# Reviewing a minibinder against a carboxymuconolactone decarboxylase family protein

The starting design was a 71-residue helical minibinder that lay against a carboxymuconolactone decarboxylase family protein from Gammaproteobacteria, mainly through its third helix. All structures and binding changes described here were predicted by computation, and none was measured.

Target sequence: MSNYQEQLQQLTDFENHYQYDAQYLKDMLTLAYSSYEKFAGFQPMASHRDLLPLEAFWVAKVAGMQTEDCGGCLELTIKMAKEQGVSSDILNAALKGGQALPEALQVVYQYARQVAGQGQVDQEVMDAISESFSKGQLLEFGVIIAATKVFPTVKRAVGMKEACALISVDAA

Starting design: MRYIDVRKKVLEVARKNGDEKAAREVERLIENNANVDSPRLLLIINGRVLYMDEETREEAKEIIREFLKSR

Backbone model:
Amino acid sequence: MSNYQEQLQQLTDFENHYQYDAQYLKDMLTLAYSSYEKFAGFQPMASHRDLLPLEAFWVAKVAGMQTEDCGGCLELTIKMAKEQGVSSDILNAALKGGQALPEALQVVYQYARQVAGQGQVDQEVMDAISESFSKGQLLEFGVIIAATKVFPTVKRAVGMKEACALISVDAA
Amino acid sequence: MRYIDVRKKVLEVARKNGDEKAAREVERLIENNANVDSPRLLLIINGRVLYMDEETREEAKEIIREFLKSR
Repeated sequence: MSNYQEQLQQLTDFENHYQYDAQYLKDMLTLAYSSYEKFAGFQPMASHRDLLPLEAFWVAKVAGMQTEDCGGCLELTIKMAKEQGVSSDILNAALKGGQALPEALQVVYQYARQVAGQGQVDQEVMDAISESFSKGQLLEFGVIIAATKVFPTVKRAVGMKEACALISVDAA
Repeated sequence: MRYIDVRKKVLEVARKNGDEKAAREVERLIENNANVDSPRLLLIINGRVLYMDEETREEAKEIIREFLKSR
């Protein structure tokens, strides 16, 4: 039987490790437990990488998170990408609009911004991304980009304000 | 014990019990997060626990519980 003290400890460890404010999840755990259980079951979707190369995965998540007004979410995304070995050069290029990315990742960046945004993905962008990625990979992009929106959406529902946006990543 | 050791123990249990779906999911987690020692791994494993076979699920929960107590 899961015990809410265990989940609270896990969230506290997460906060301390990433310097990320997870109070909205702690509140969900204590005030809306059945919702927290569904949210916990969602976590594997947000982290799922099977078909996508590492850099493409994280460039897409950064680009998608940038369409959300959530500086804390973006900072967390950058920290997790660094932790998995994505270079600071790639992450800084994505943070600054993607134009300094290698060409294949520029296409990923443009695609992910449009997928996460409103409206249709431009046909030129669809053509470009489809030259390098299979339909299965595009579906995986869709899954992980959709997943990035879950966190800031819940924060907005409870009026949680975010810190200033991250503008660069130190080389490590 | 580290967070990366938890995933290895969960994989061993899934294989022992013949829970092939759980084993494949944990193998993917290990491949994608080699040497990442982060509490995020527990959050991911907890999400997967809901989909494991009953015996594997209960053993995985106990592994996580023991790890948290040892910290």

At the centre, binder residues 38 to 43 met the target's F14, H17, Y18 and their neighbours, while the rest of helix 3 reached toward target P44 and S47. On one flank, helix 2 and the following loop faced target H48, R49, D50, E83 and Q84. On the other, helix 4 lay along target E6, Q9 and Q10.

Each candidate carried one or two substitutions in the binder and was compared with the template, the best design up to that point.

## Helix 3 and the aromatic patch

The first candidate, P39→Y with R65→Y, was expected to reduce affinity sharply. P39 had nestled against target D13, F14 and H17, and R65 had formed a salt bridge with target E6. The variant could not be placed reliably on the target. Crowding at 39 or loss of charge at 65 could have been responsible.

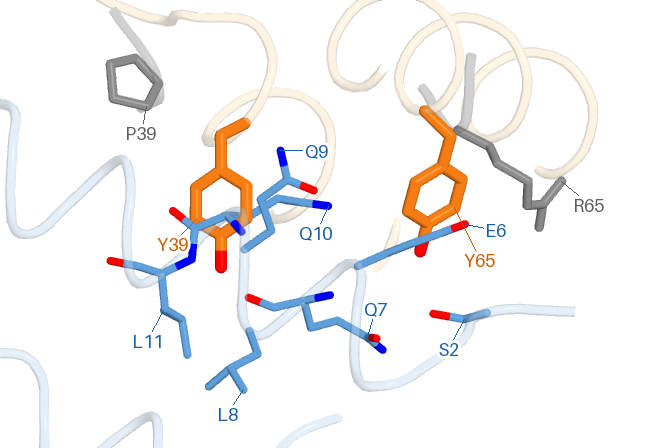
The P39→Y, R65→Y variant is laid onto the earlier pose near target E6, Q9 and Q10, with old side chains gray, new ones orange and target residues blue. In every panel, a dashed line is a polar contact in that particular model; the text goes by what most predictions agree on, which may be fewer bonds.

R40→F was expected to leave affinity about the same. Phenylalanine touched target F14, Y18 and M80 just as arginine had, suggesting that the positive charge was dispensable. Binder L50 and Y51 gained contacts with target A40 and G41, but the starting design remained the template.

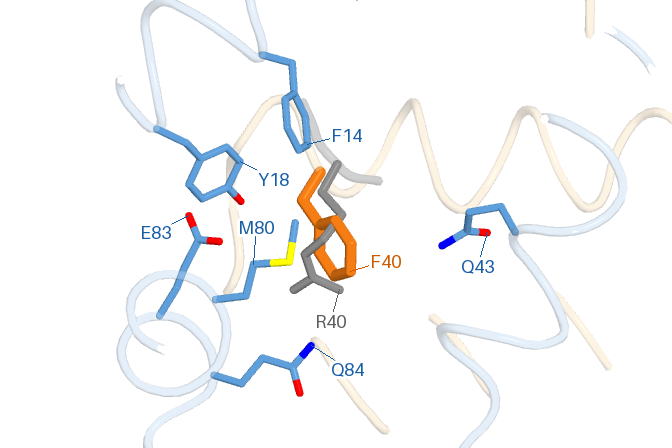
R40→F is shown beside target F14, Y18 and M80.

Combining P39→K with R40→L was expected to reduce affinity greatly. Both original residues had rested on target F14, and no dependable binding position emerged without them. Since position 40 had accepted another hydrophobic residue, suspicion fell on replacing the compact proline, although that change was never tested alone.

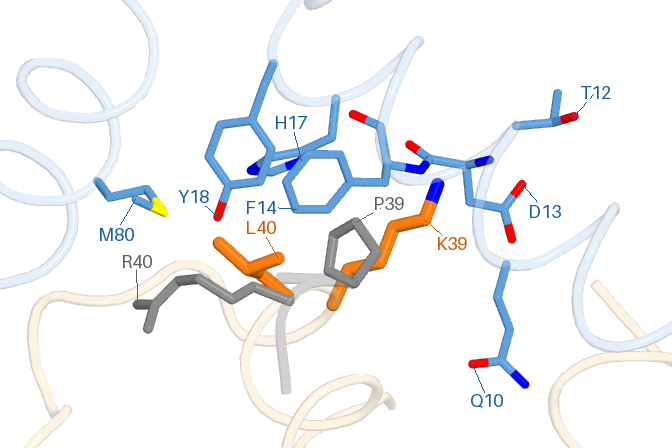
The P39→K, R40→L variant is overlaid on the earlier pose near target D13, F14, H17 and Y18.

For R40→S with L43→Q, a large enhancement of affinity was expected. Serine gave up arginine's contacts with target F14 and M80 but hydrogen-bonded to Y18, while glutamine kept leucine's contact with F14. Binder R48 gained a hydrogen bond to target S47, and binder L50 and Y51 reached target A40 and G41. The N33 hydrogen bond to target Q84 and the R71 salt bridge to target D13 were lost. A smaller residue at 40 may have let the helix seat better, but the two effects were not separated. This candidate became the template.

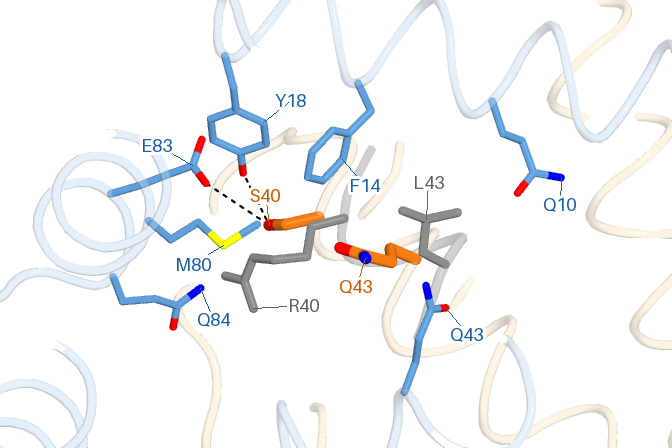
R40→S and L43→Q are shown with target Q10, F14, Y18 and M80.

## Helix 1 and the start of helix 3

R7→Q was expected to enhance affinity and was carried forward. Neither residue at this helix 1 position touched the target consistently. Binder N33 regained its hydrogen bond to target Q84 and binder I44 left target S47, but these changes did not clearly explain the gain.

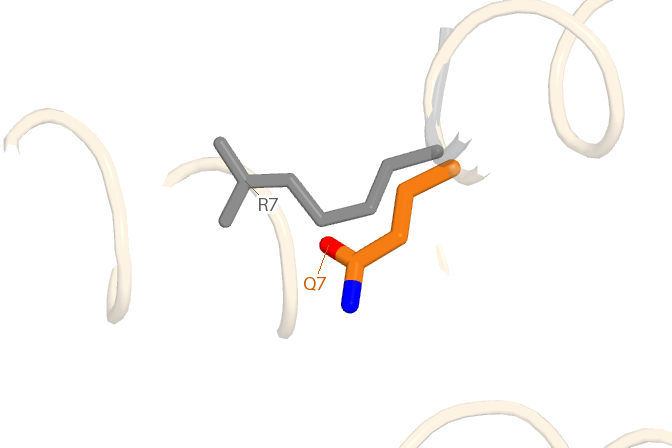
R7→Q is shown with no target residue near enough to draw.

A steep reduction in affinity was expected from S40→W. Tryptophan reached target F14, Y18, S47, W58, M80 and Q84, yet serine's hydrogen bond to Y18 disappeared and the binder shifted. Binder R28 lost contact with target H48, and binder S38 and R48 lost hydrogen bonds to target E83 and S47. The bulky ring apparently made room for itself at the expense of the surrounding interface.

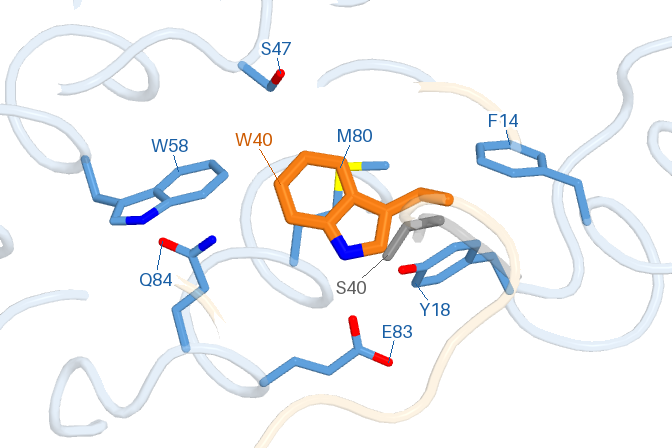
S40→W is shown among target F14, Y18, S47, W58, M80 and Q84.

Y3→R together with S40→M was expected to reduce affinity. Position 3 only grazed target D13 with either residue. Methionine touched target F14, Y18 and M80 but lacked serine's hydrogen bond, and the bonds from binder R48 to target S47 and from the L68 backbone to target Q9 also went. Position 40 was the likelier cause, given its greater involvement in the interface.

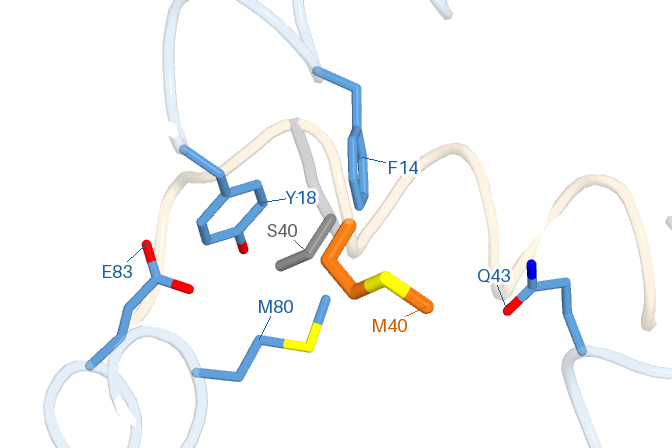
S40→M is shown beside target F14, Y18 and M80.

## Helix 4 and the loop before helix 3

The pair G47→L and L68→Y was expected to reduce affinity severely. G47 had sat just within reach of target A40 and P44, while L68 had lain against target E6, Q9 and Q10, with a backbone hydrogen bond to Q9. The variant had no trustworthy placement. Both substitutions added bulk, and either might have obstructed the fit.

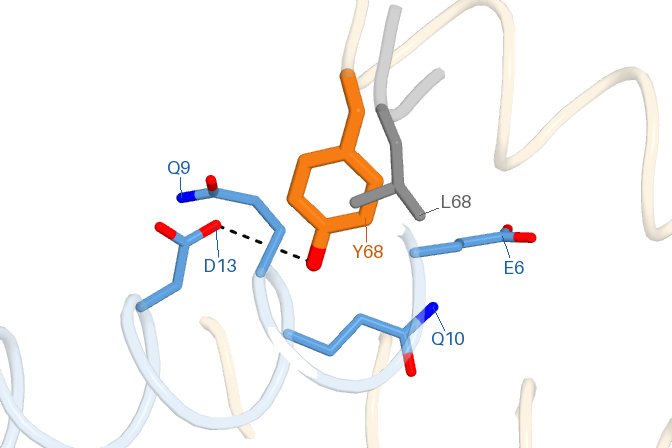
L68→Y is shown with target E6, Q9, Q10 and D13.

With V36→L and K69→R, affinity was expected to fall. Valine had touched target E83 and Q84, whereas leucine kept only E83. Lysine's contact with target M1 gave way to a marginal one between arginine and target E6. Either loss could have mattered.

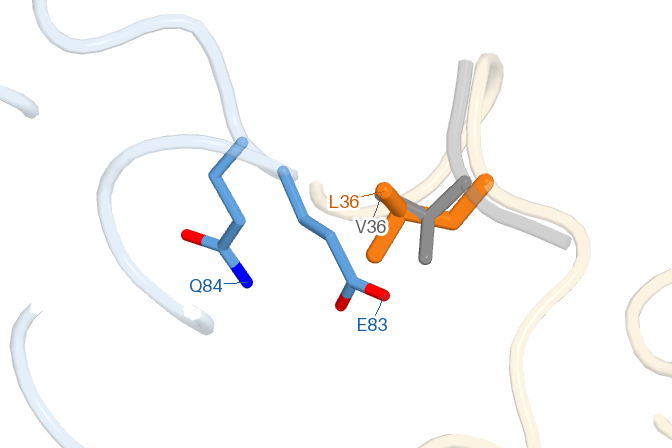
V36→L is shown next to target E83 and Q84.

L68→W alone was expected to reduce affinity substantially. Tryptophan kept leucine's neighbours and added target D13, but the backbone hydrogen bond to target Q9 vanished. Binder R65 also lost its salt bridge with target E6, and R48 its bond to target S47. New contacts from binder Y3 and I44 did not compensate, suggesting that a large ring disturbed the seating of helix 4.

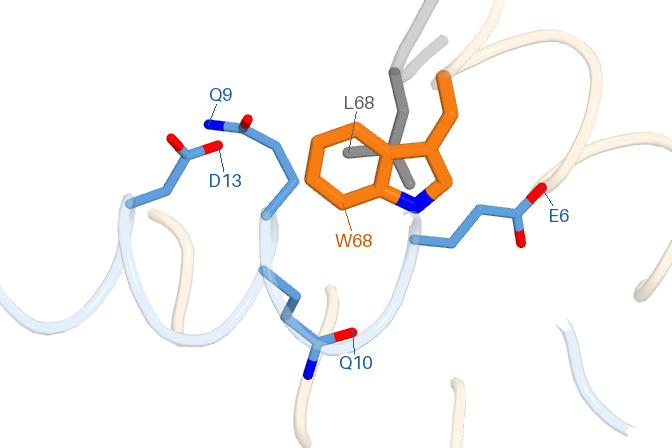
L68→W is shown against target E6, Q9, Q10 and D13.

## Along the face of helix 3

Q43→L with R48→Y was expected to enhance affinity. The restored leucine touched target L11 as well as F14, hydrophobic partners well suited to it. Tyrosine kept arginine's contact with target P44 while giving up the hydrogen bond to S47. Binder S40 and I44 also settled against target F14 and S47, respectively. Better nonpolar packing was a plausible explanation, though neither substitution could take sole credit. Both entered the template.

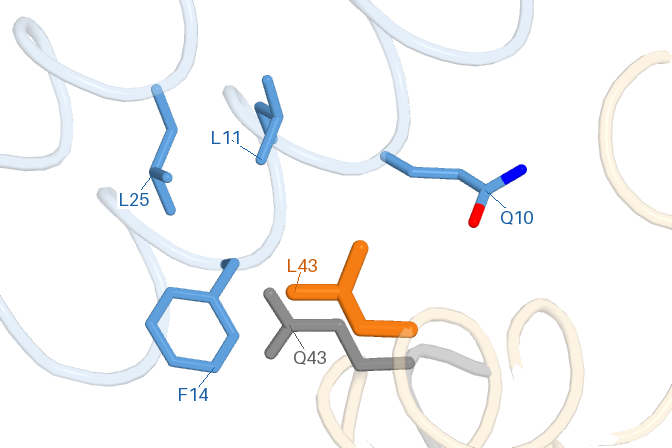
Q43→L is shown with target Q10, L11, F14 and L25.

L42→P was expected to reduce affinity markedly. Leucine had rested against target Q10, which proline hardly reached. Binder L43 picked up Q10, but S38 lost target H17 and L68 lost target Q9. Proline lacks a backbone NH and may have distorted the helix here, whereas P39 sat at the helix's start, where proline fits readily.

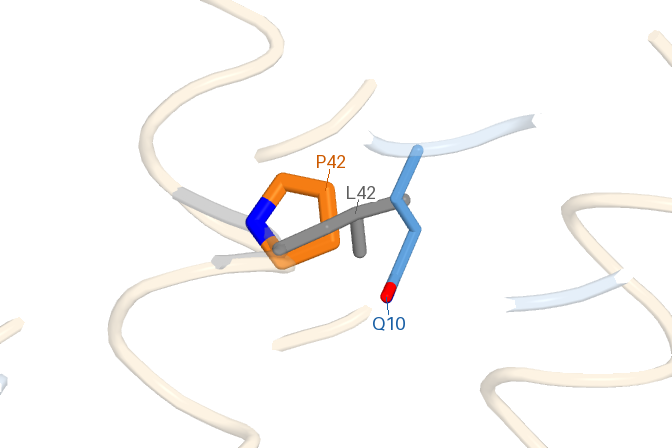
L42→P is shown beside target Q10.

## The polar rim and neighbouring helix positions

Little change in affinity was expected from R65→K, and it was not adopted. Lysine still touched target E6 but did not form arginine's salt bridge, so that particular bond appeared to contribute little.

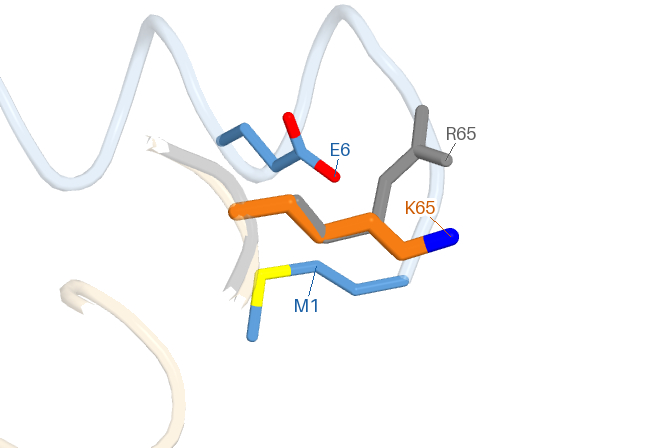
R65→K is shown near target M1 and E6.

S38→F combined with S40→E was expected to reduce affinity heavily. Both serines had hydrogen-bonded to target Y18, and S38 had also bonded to E83 and touched H17. No convincing complex was predicted for the variant. A ring at 38 could not make those bonds, and glutamate at 40 may have been repelled by nearby target E83.

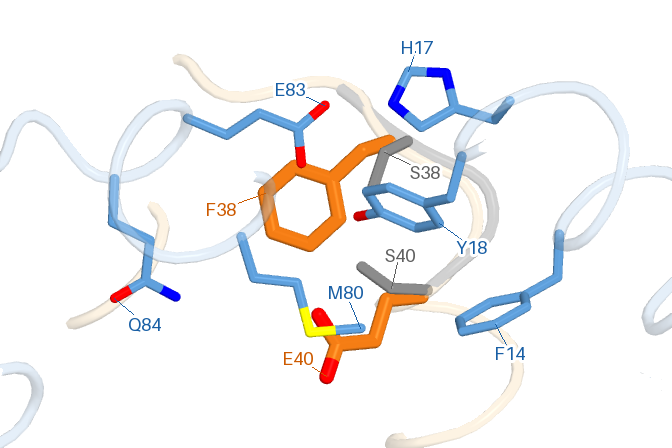
S38→F and S40→E are shown with target F14, H17, Y18 and E83.

I64→T was expected to have essentially no effect on affinity, and the template stood. Both side chains merely brushed target Q10, leaving little to gain or lose.

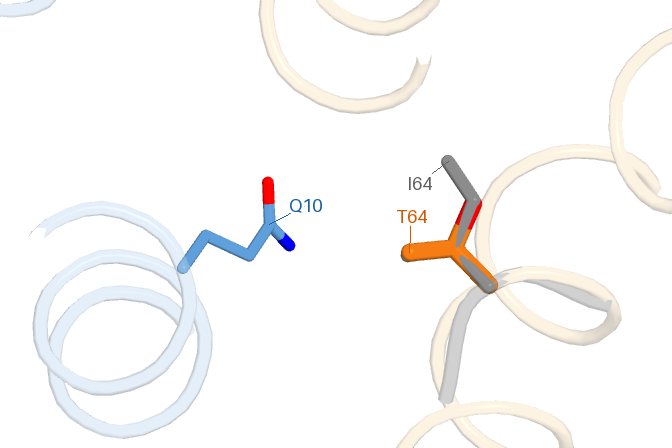
I64→T is shown near target Q10.

N35→K with K69→R was expected to leave affinity roughly unchanged, and neither was kept. Position 35 stayed at the fringe of target E83, and position 69 traded a faint contact with target M1 for one with E6. This pointed toward V36→L as the cause of the earlier decline involving K69→R, although the templates differed.

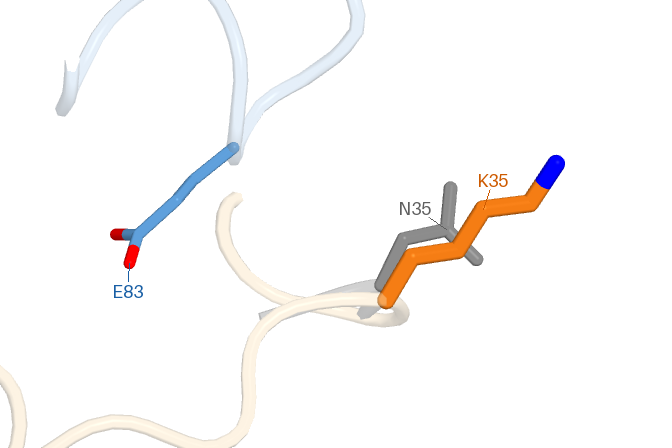
N35→K is shown near target E83.

For N35→Y with G47→V, a large reduction in affinity was expected. Tyrosine, like asparagine, scarcely met target E83. Valine pressed against target G41 and P44, which glycine had only skimmed, while binder S40 lost target Y18 and binder L43 lost target L11. The added side chain at 47 may have wedged the helix away, a reading consistent with the candidate carrying G47→L.

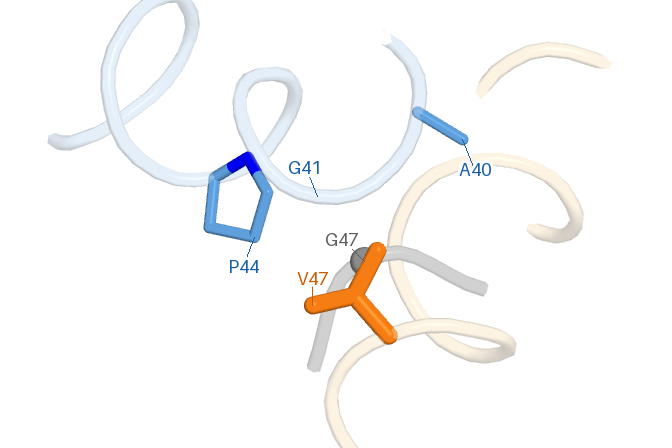
G47→V is shown with target A40, G41 and P44.

## What the target wants

The best design came from the Q43→L, R48→Y candidate and differed from the start by R7→Q, R40→S and R48→Y. Its interface was predicted with confidence, and its affinity was expected to be greatly enhanced over the starting design's.

Final design: MRYIDVQKKVLEVARKNGDEKAAREVERLIENNANVDSPSLLLIINGYVLYMDEETREEAKEIIREFLKSR

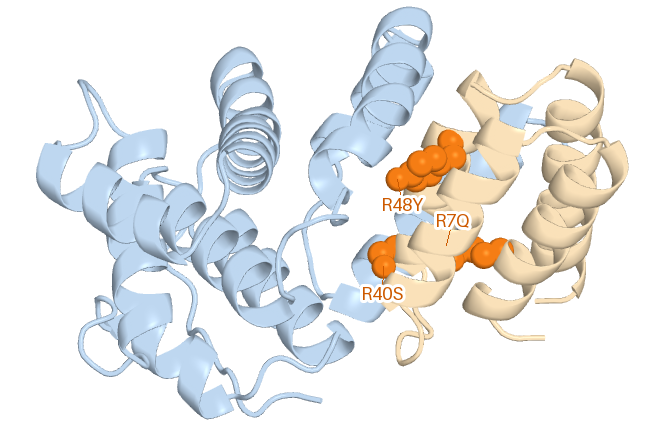
The whole final complex is shown with the target pale blue, the binder pale orange and the side chains that differ from the start as orange spheres.

The predictions favored a closely seated helix 3, with small residues at the target's aromatic patch: serines at binder 38 and 40 to hydrogen-bond with Y18, and proline at 39 against F14 and H17. Further along, they favored leucine at 42 against target Q10, leucine at 43 against L11 and F14, glycine at 47, and tyrosine at 48 against P44. The support for several of these came only from paired substitutions.

On the flanks, the favored design kept binder V36 against target E83 and Q84, and binder L68 along target E6, Q9 and Q10. Position 65 accepted arginine or lysine, and glutamine was preferred at 7 for unclear reasons. The polar contacts of binder R28, N32, N33 and N46 were present in the final design, but these residues were never varied.

The predictions argued against tryptophan at 40 or 68, proline at 42 and, less directly, added bulk at 36, 38, 39 or 47. A side chain that touched more of this target often cost the binder contacts elsewhere.